The starting design was an 82-residue minibinder against adenylylsulfate kinase from Thalassospira.

Target sequence: MLIILGGLPGCGKSTLAEKLARAMPAMWLRIDSIEQALRDADAQYGTGNREMGPEGYMVAYRVAEDNLRLGQFVIADSVNPIAITRDAWREVAGRAQTRFCEIELVCSDAALHRQRIETRISTVENLKLPDWQAVLAREYEPWQGTPLVLDSALNDADTLFQQALEYIKDAVRV

Starting binder sequence: RSLAEKLRRSPSARRLKERYGLSAVAVPDSSDSDQEPSPEGARAAIRFFARPALRRRGLDGPADLAALERLLDEIFDEVAAQ

The design sat on the kinase in two main ways. A polar loop placed binder Ser31 against target Asp32 and Glu35, and binder Asp32 against target Lys13 and Arg120. The binder's fourth helix laid Phe48 and Phe49 across a largely hydrophobic patch including target Pro54, Tyr57, Met58 and Ile84. All structures and binding effects described here were computed, not measured.

## Round 1: position 29

Carrying Asp29 to Gln, the binder was predicted to bind far better than the starting design. This loop residue kept its backbone hydrogen bond to target Arg138 and now also packed against it, plausibly helped by the longer, neutral side chain. Elsewhere, binder Arg8 reached the backbone of target Ala137, and binder Lys17 paired with target Glu139. This variant became the incumbent, the best design so far, on which the next replacement was made.

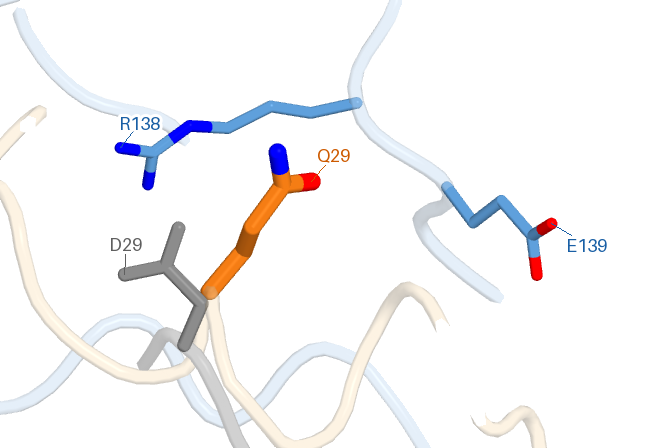
Asp29 to Gln beside target Arg138 and Glu139, with the old side chain gray, the new one orange and target residues blue. In every panel, a dashed line is a polar contact in that particular model; only those that persist from model to model count as bonds in the text.

## Round 2: position 48

As a variant of the incumbent, Phe48 to Arg was a far weaker predicted binder. The ring had rested on target Pro54, Met58 and Tyr61, a surface presumably ill suited to a charge. The arginine variant could not be placed reliably on the target, so its contacts are unknown.

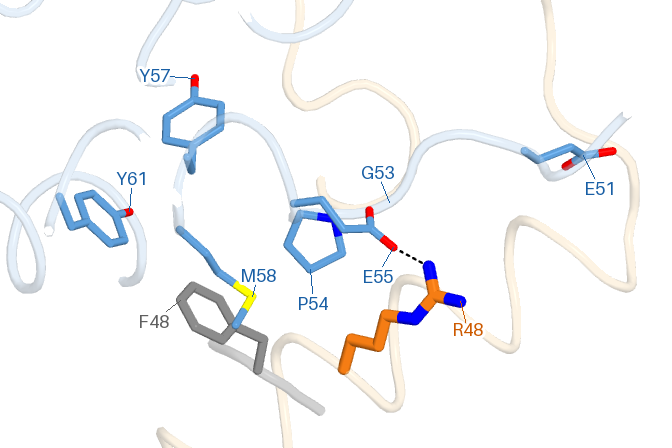
Phe48 to Arg near target Pro54, Met58 and Tyr61.

## Round 3: position 29

With Gln29 to Phe, the binder underperformed the incumbent in the prediction. The backbone bond to target Arg138 survived, but the packing went, as did binder Asp32's backbone bond to the same arginine. A flexible amide apparently fitted here better than a rigid ring.

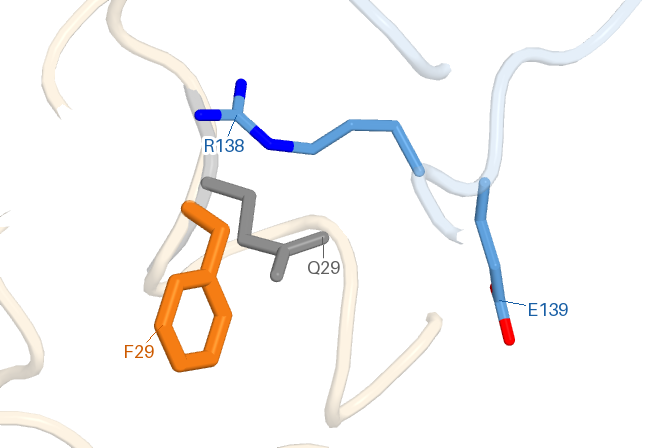
Gln29 to Phe beside target Arg138 and Glu139.

## Round 4: position 47

Arg47 to Glu left predicted affinity about level. Neither side chain at this fourth-helix position touched the target consistently, which probably explains why reversing the charge mattered so little. The incumbent stayed.

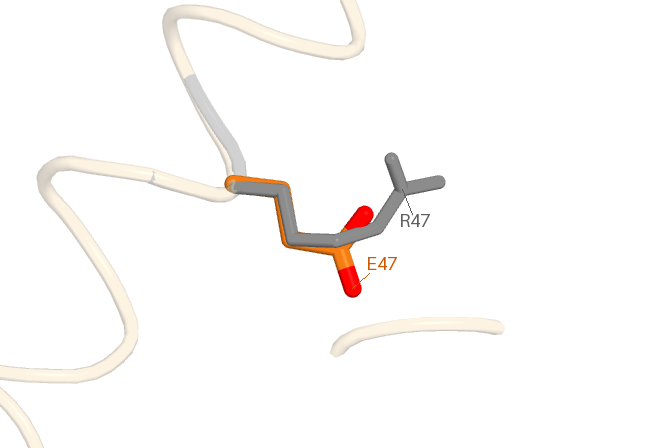
Arg47 to Glu, with no target residue close enough to draw.

## Round 5: position 34

Once Asp34 to Trp was in the sequence, predicted affinity was much lower. The aspartate had lain along target Lys128, Leu129 and Pro130, with a backbone-to-backbone hydrogen bond to Lys128. Tryptophan packed on Pro130 and Ala134 but lost that bond, and binder Ser30 lost its own to target Val79. Both the added bulk and the missing acid near target Arg138 may have contributed.

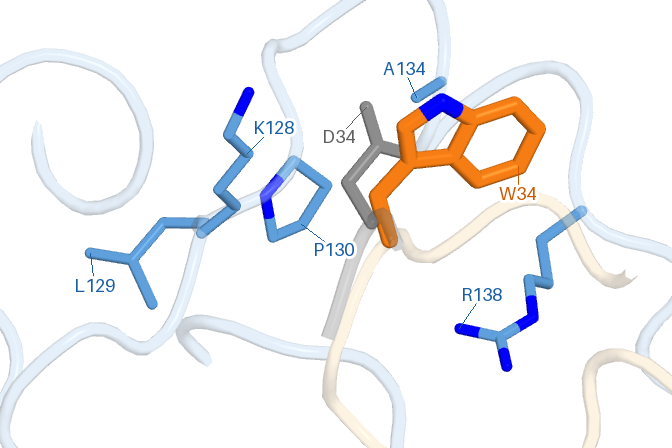
Asp34 to Trp among target Lys128, Leu129, Pro130, Ala134 and Arg138.

## Round 6: position 26

Under Ala26 to Glu, modelled affinity fell sharply. The alanine, in the binder's third helix, had nestled against target Pro81 and Ile82. Glutamate left that nonpolar contact and lay against target Glu139, so lost packing was probably compounded by repulsion.

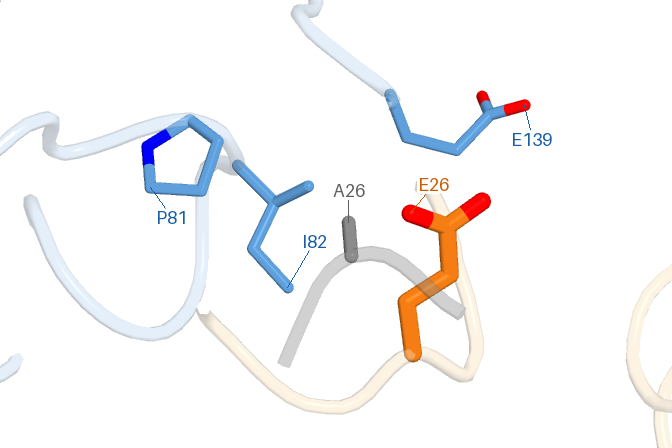
Ala26 to Glu near target Pro81, Ile82 and Glu139.

## Round 7: positions 45 and 48

Carrying Ala45 to Trp and Phe48 to Met, the binder was severely impaired in predicted binding. Tryptophan extended the contact from target Pro54 to Gly53 and Tyr57, and hydrogen-bonded to the Gly53 backbone. Methionine kept Pro54 but gave up target Met58 and Tyr61. That retreat is a plausible cause, though the replacements were not separated.

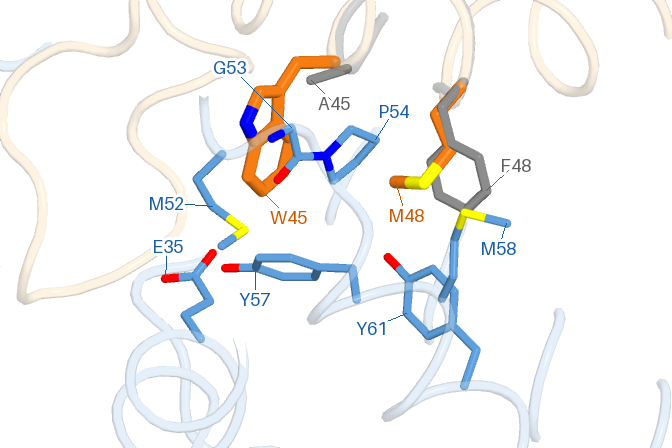
Ala45 to Trp and Phe48 to Met near target Gly53, Pro54, Tyr57, Met58 and Tyr61.

## Round 8: positions 34 and 49

The variant with Asp34 to Glu and Phe49 to Tyr was a weaker predicted binder than the incumbent. Glutamate kept the backbone bond to target Lys128 and formed a salt bridge with Arg138, but packed less along the target loop. Tyrosine hydrogen-bonded to target Tyr61 while leaving Tyr57. The new polar bonds may not have repaid the lost packing, and this round alone could not assign the cost.

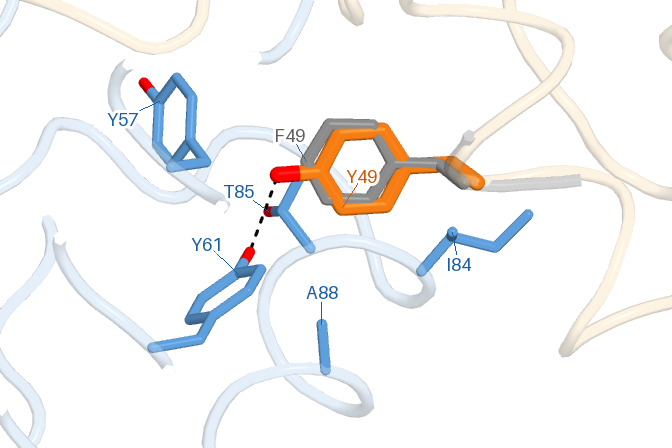
Phe49 to Tyr among target Tyr57, Tyr61, Ile84, Thr85 and Ala88.

## Round 9: positions 23 and 55

With Ser23 to Glu and Arg55 to Tyr, the binder was computed to fall far short of the incumbent. The loop serine's hydrogen bond to target Glu139 gave way to a meeting of like charges. Arg55 had only grazed target Glu91, and tyrosine found no lasting partner. Repulsion at Glu139 would echo round 6, but neither replacement was tested alone.

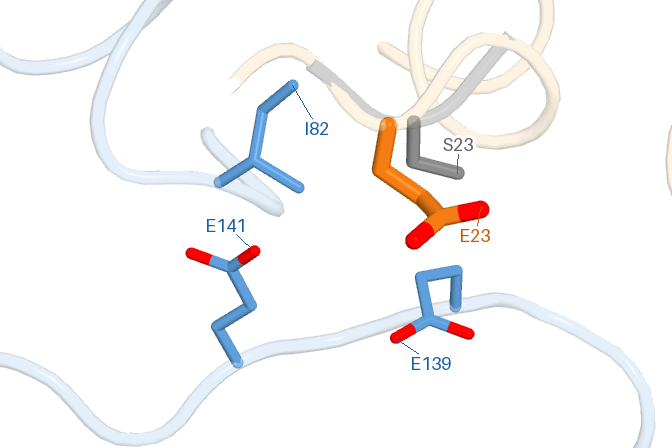
Ser23 to Glu near target Ile82, Glu139 and Glu141.

## Round 10: position 34

Asp34 to Thr brought a large loss in predicted affinity. Threonine retained the backbone bond to target Lys128, added a side-chain bond to that backbone, and still packed on Leu129 and Pro130. Next door, however, binder Ser33 lost its hold on target Asp32 and Leu127. Keeping the backbone bond was evidently insufficient, and the missing negative charge, shared with tryptophan, may have mattered.

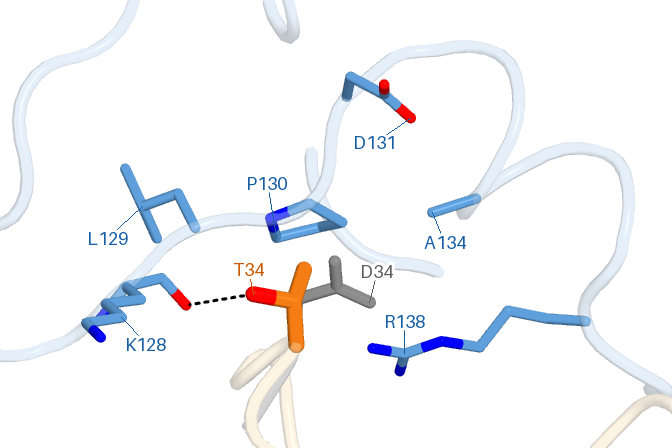
Asp34 to Thr beside target Lys128, Leu129, Pro130 and Arg138.

## Round 11: position 35

Once Gln35 to His was in place, predicted affinity was essentially unchanged. Both loop side chains leaned on target Arg39, a contact that either polar group seemed able to supply. The incumbent was kept.

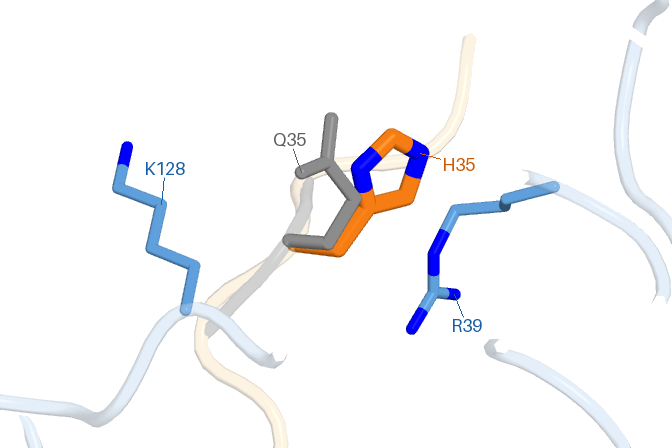
Gln35 to His near target Arg39 and Lys128.

## Round 12: position 56

Under Arg56 to Tyr, computed affinity went down. From the fourth helix, the arginine had packed on target Asp87 and Glu91 and formed salt bridges with both. Tyrosine made no persistent contact, suggesting that this acidic patch needed a long, positive side chain.

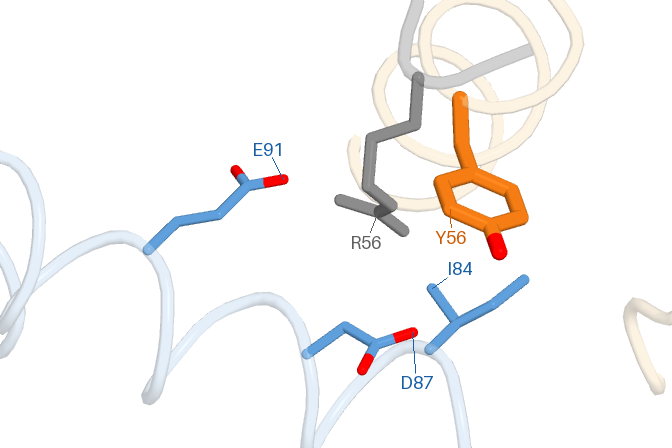
Arg56 to Tyr near target Ile84, Asp87 and Glu91.

## Round 13: positions 20 and 32

Carrying Tyr20 to Phe and Asp32 to Ile, the binder was impaired in predicted binding. Either ring at position 20, in the second helix, merely brushed target Ile84. Isoleucine kept the backbone bonds and removed the like-charge approach to target Asp32, but forfeited the salt bridges to target Lys13 and Arg120. Their loss is the likelier explanation, although it was not isolated.

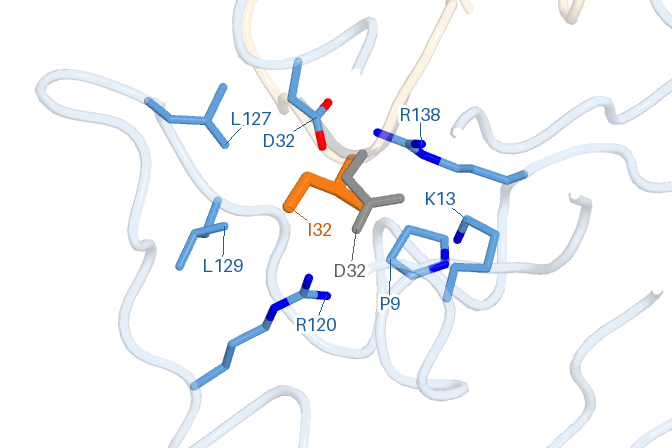
Binder Asp32 to Ile among target Pro9, Lys13, Asp32, Arg120 and Arg138.

## Round 14: position 31

As a variant of the incumbent, Ser31 to Phe was a much weaker predicted binder. Serine had hydrogen-bonded to target Asp32 and Glu35, and through its backbone to Arg138. Phenylalanine held no stable contact, and binder Ser30 lost its backbone bond to target Val79. The site probably had room only for a small polar group.

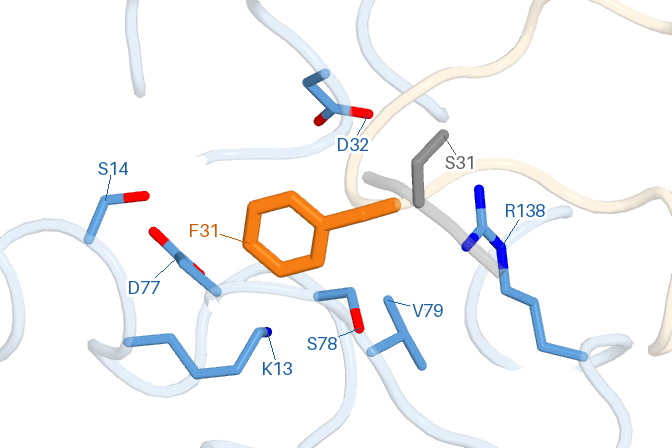
Ser31 to Phe near target Lys13, Asp32, Val79 and Arg138.

## Round 15: positions 45 and 52

With Ala45 to Leu and Pro52 to Leu, the binder outperformed the incumbent in the prediction. Leu45 covered target Gly53 and Tyr57 as well as Pro54. Pro52 had scarcely reached target Glu91, whereas Leu52 packed on Ile84 and Ala88. Broader hydrophobic coverage probably helped, and removing a proline may have steadied the helix, but the credit could not be divided. Binder Lys17's salt bridge to target Glu139 disappeared, so it seemed dispensable. This variant became the incumbent.

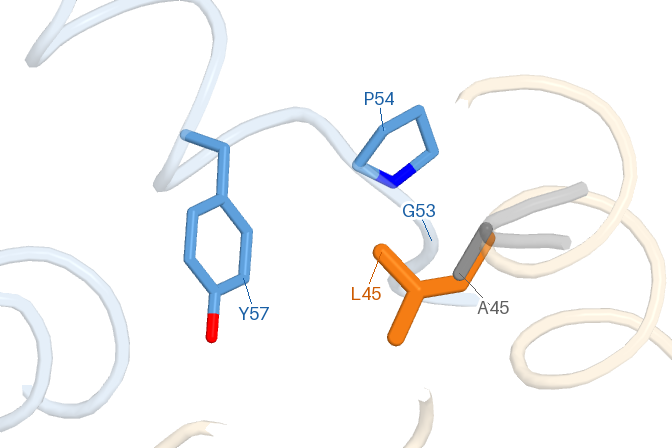
Ala45 to Leu against target Gly53, Pro54 and Tyr57.

## Round 16: position 28

Pro28 to Ile gave a gain in predicted affinity. Neither residue at this third-helix position made sustained contact with the target, though nearby binder Ala26 gained packing on target Pro81. The contacts explain little here, and the effect may have come through the binder's own backbone. The replacement was carried forward.

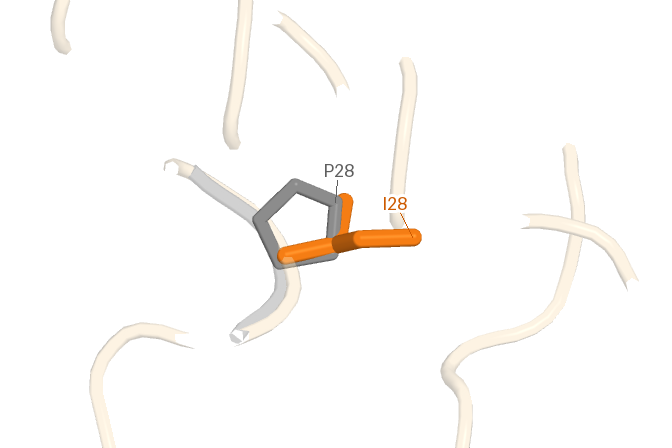
Pro28 to Ile, with no target residue close enough to draw.

## Round 17: positions 34 and 45

Once Asp34 to Glu and Leu45 to Phe were in the sequence, predicted affinity was about the same. Glutamate kept the backbone bond to target Lys128, traded Leu129 for Ala134 and formed a salt bridge with Arg138. Phenylalanine covered the same target residues as leucine. The result fitted a preference for an acid at position 34, and hinted that Tyr49 had been the burden in round 8, albeit on a different background. The incumbent remained.

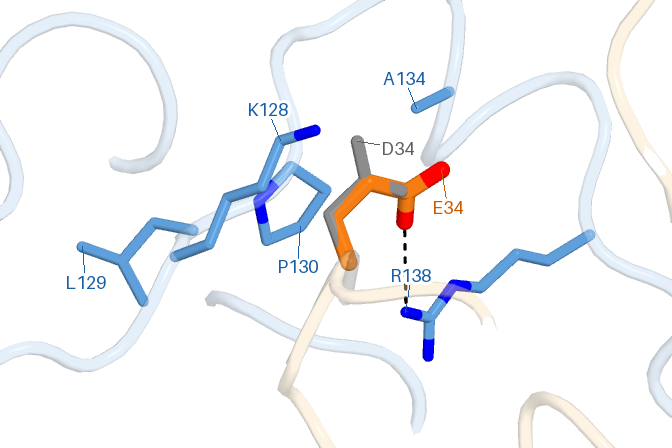
Asp34 to Glu beside target Lys128, Leu129, Pro130, Ala134 and Arg138.

## Round 18: position 45

Under Leu45 to Phe alone, modelled affinity held roughly steady. The ring again packed on target Gly53, Pro54 and Tyr57, while binder Phe49 lost contact with Tyr57, so the extra bulk may only have redistributed the packing. This also implied that Glu34 had been close to neutral in round 17. Leucine was retained.

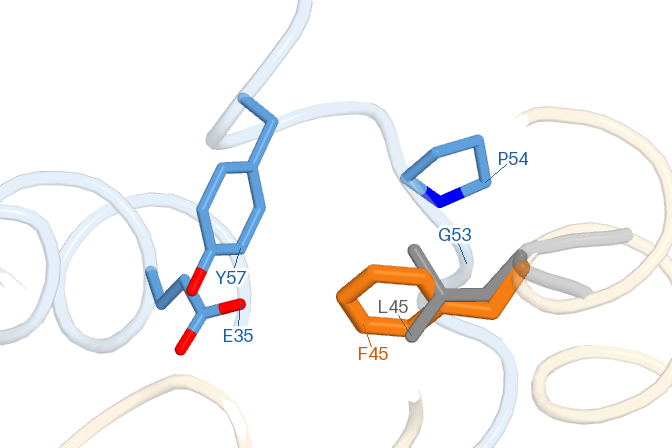
Leu45 to Phe against target Gly53, Pro54 and Tyr57.

## The final design and what the target wants

The best design came from round 16 and carried Pro28 to Ile, Asp29 to Gln, Ala45 to Leu and Pro52 to Leu. It was predicted to bind far better than the start, with a confidently modelled interface.

Final binder sequence: RSLAEKLRRSPSARRLKERYGLSAVAVIQSSDSDQEPSPEGARALIRFFARLALRRRGLDGPADLAALERLLDEIFDEVAAQ

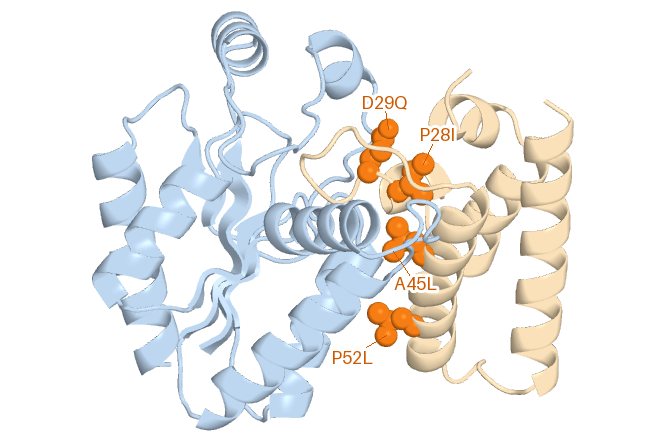
The final complex, with the target pale blue, the binder pale orange and side chains that differ from the start as orange spheres.

In the binder's loop, the predictions favored glutamine at 29 against target Arg138, a small hydrogen-bonding residue at 31 for target Asp32 and Glu35, and an acid at 34. They probably also favored aspartate at 32, facing target Lys13 and Arg120. Just before the loop, alanine suited position 26, and isoleucine was preferred to proline at 28.

Along the fourth helix, they favored hydrophobic coverage, with leucine or phenylalanine at 45, phenylalanine at 48 and probably 49, and leucine at 52, though the gain from 45 and 52 was only seen jointly. Arginine at 56 complemented target Asp87 and Glu91. Positions 35 and 47 tolerated the replacements tried.

The predictions argued against bulky rings at loop positions 29, 31 and 34, a charge at 48, and acids facing target Glu139. An added hydrogen bond did not rescue variants that had given up established packing or charge complementarity.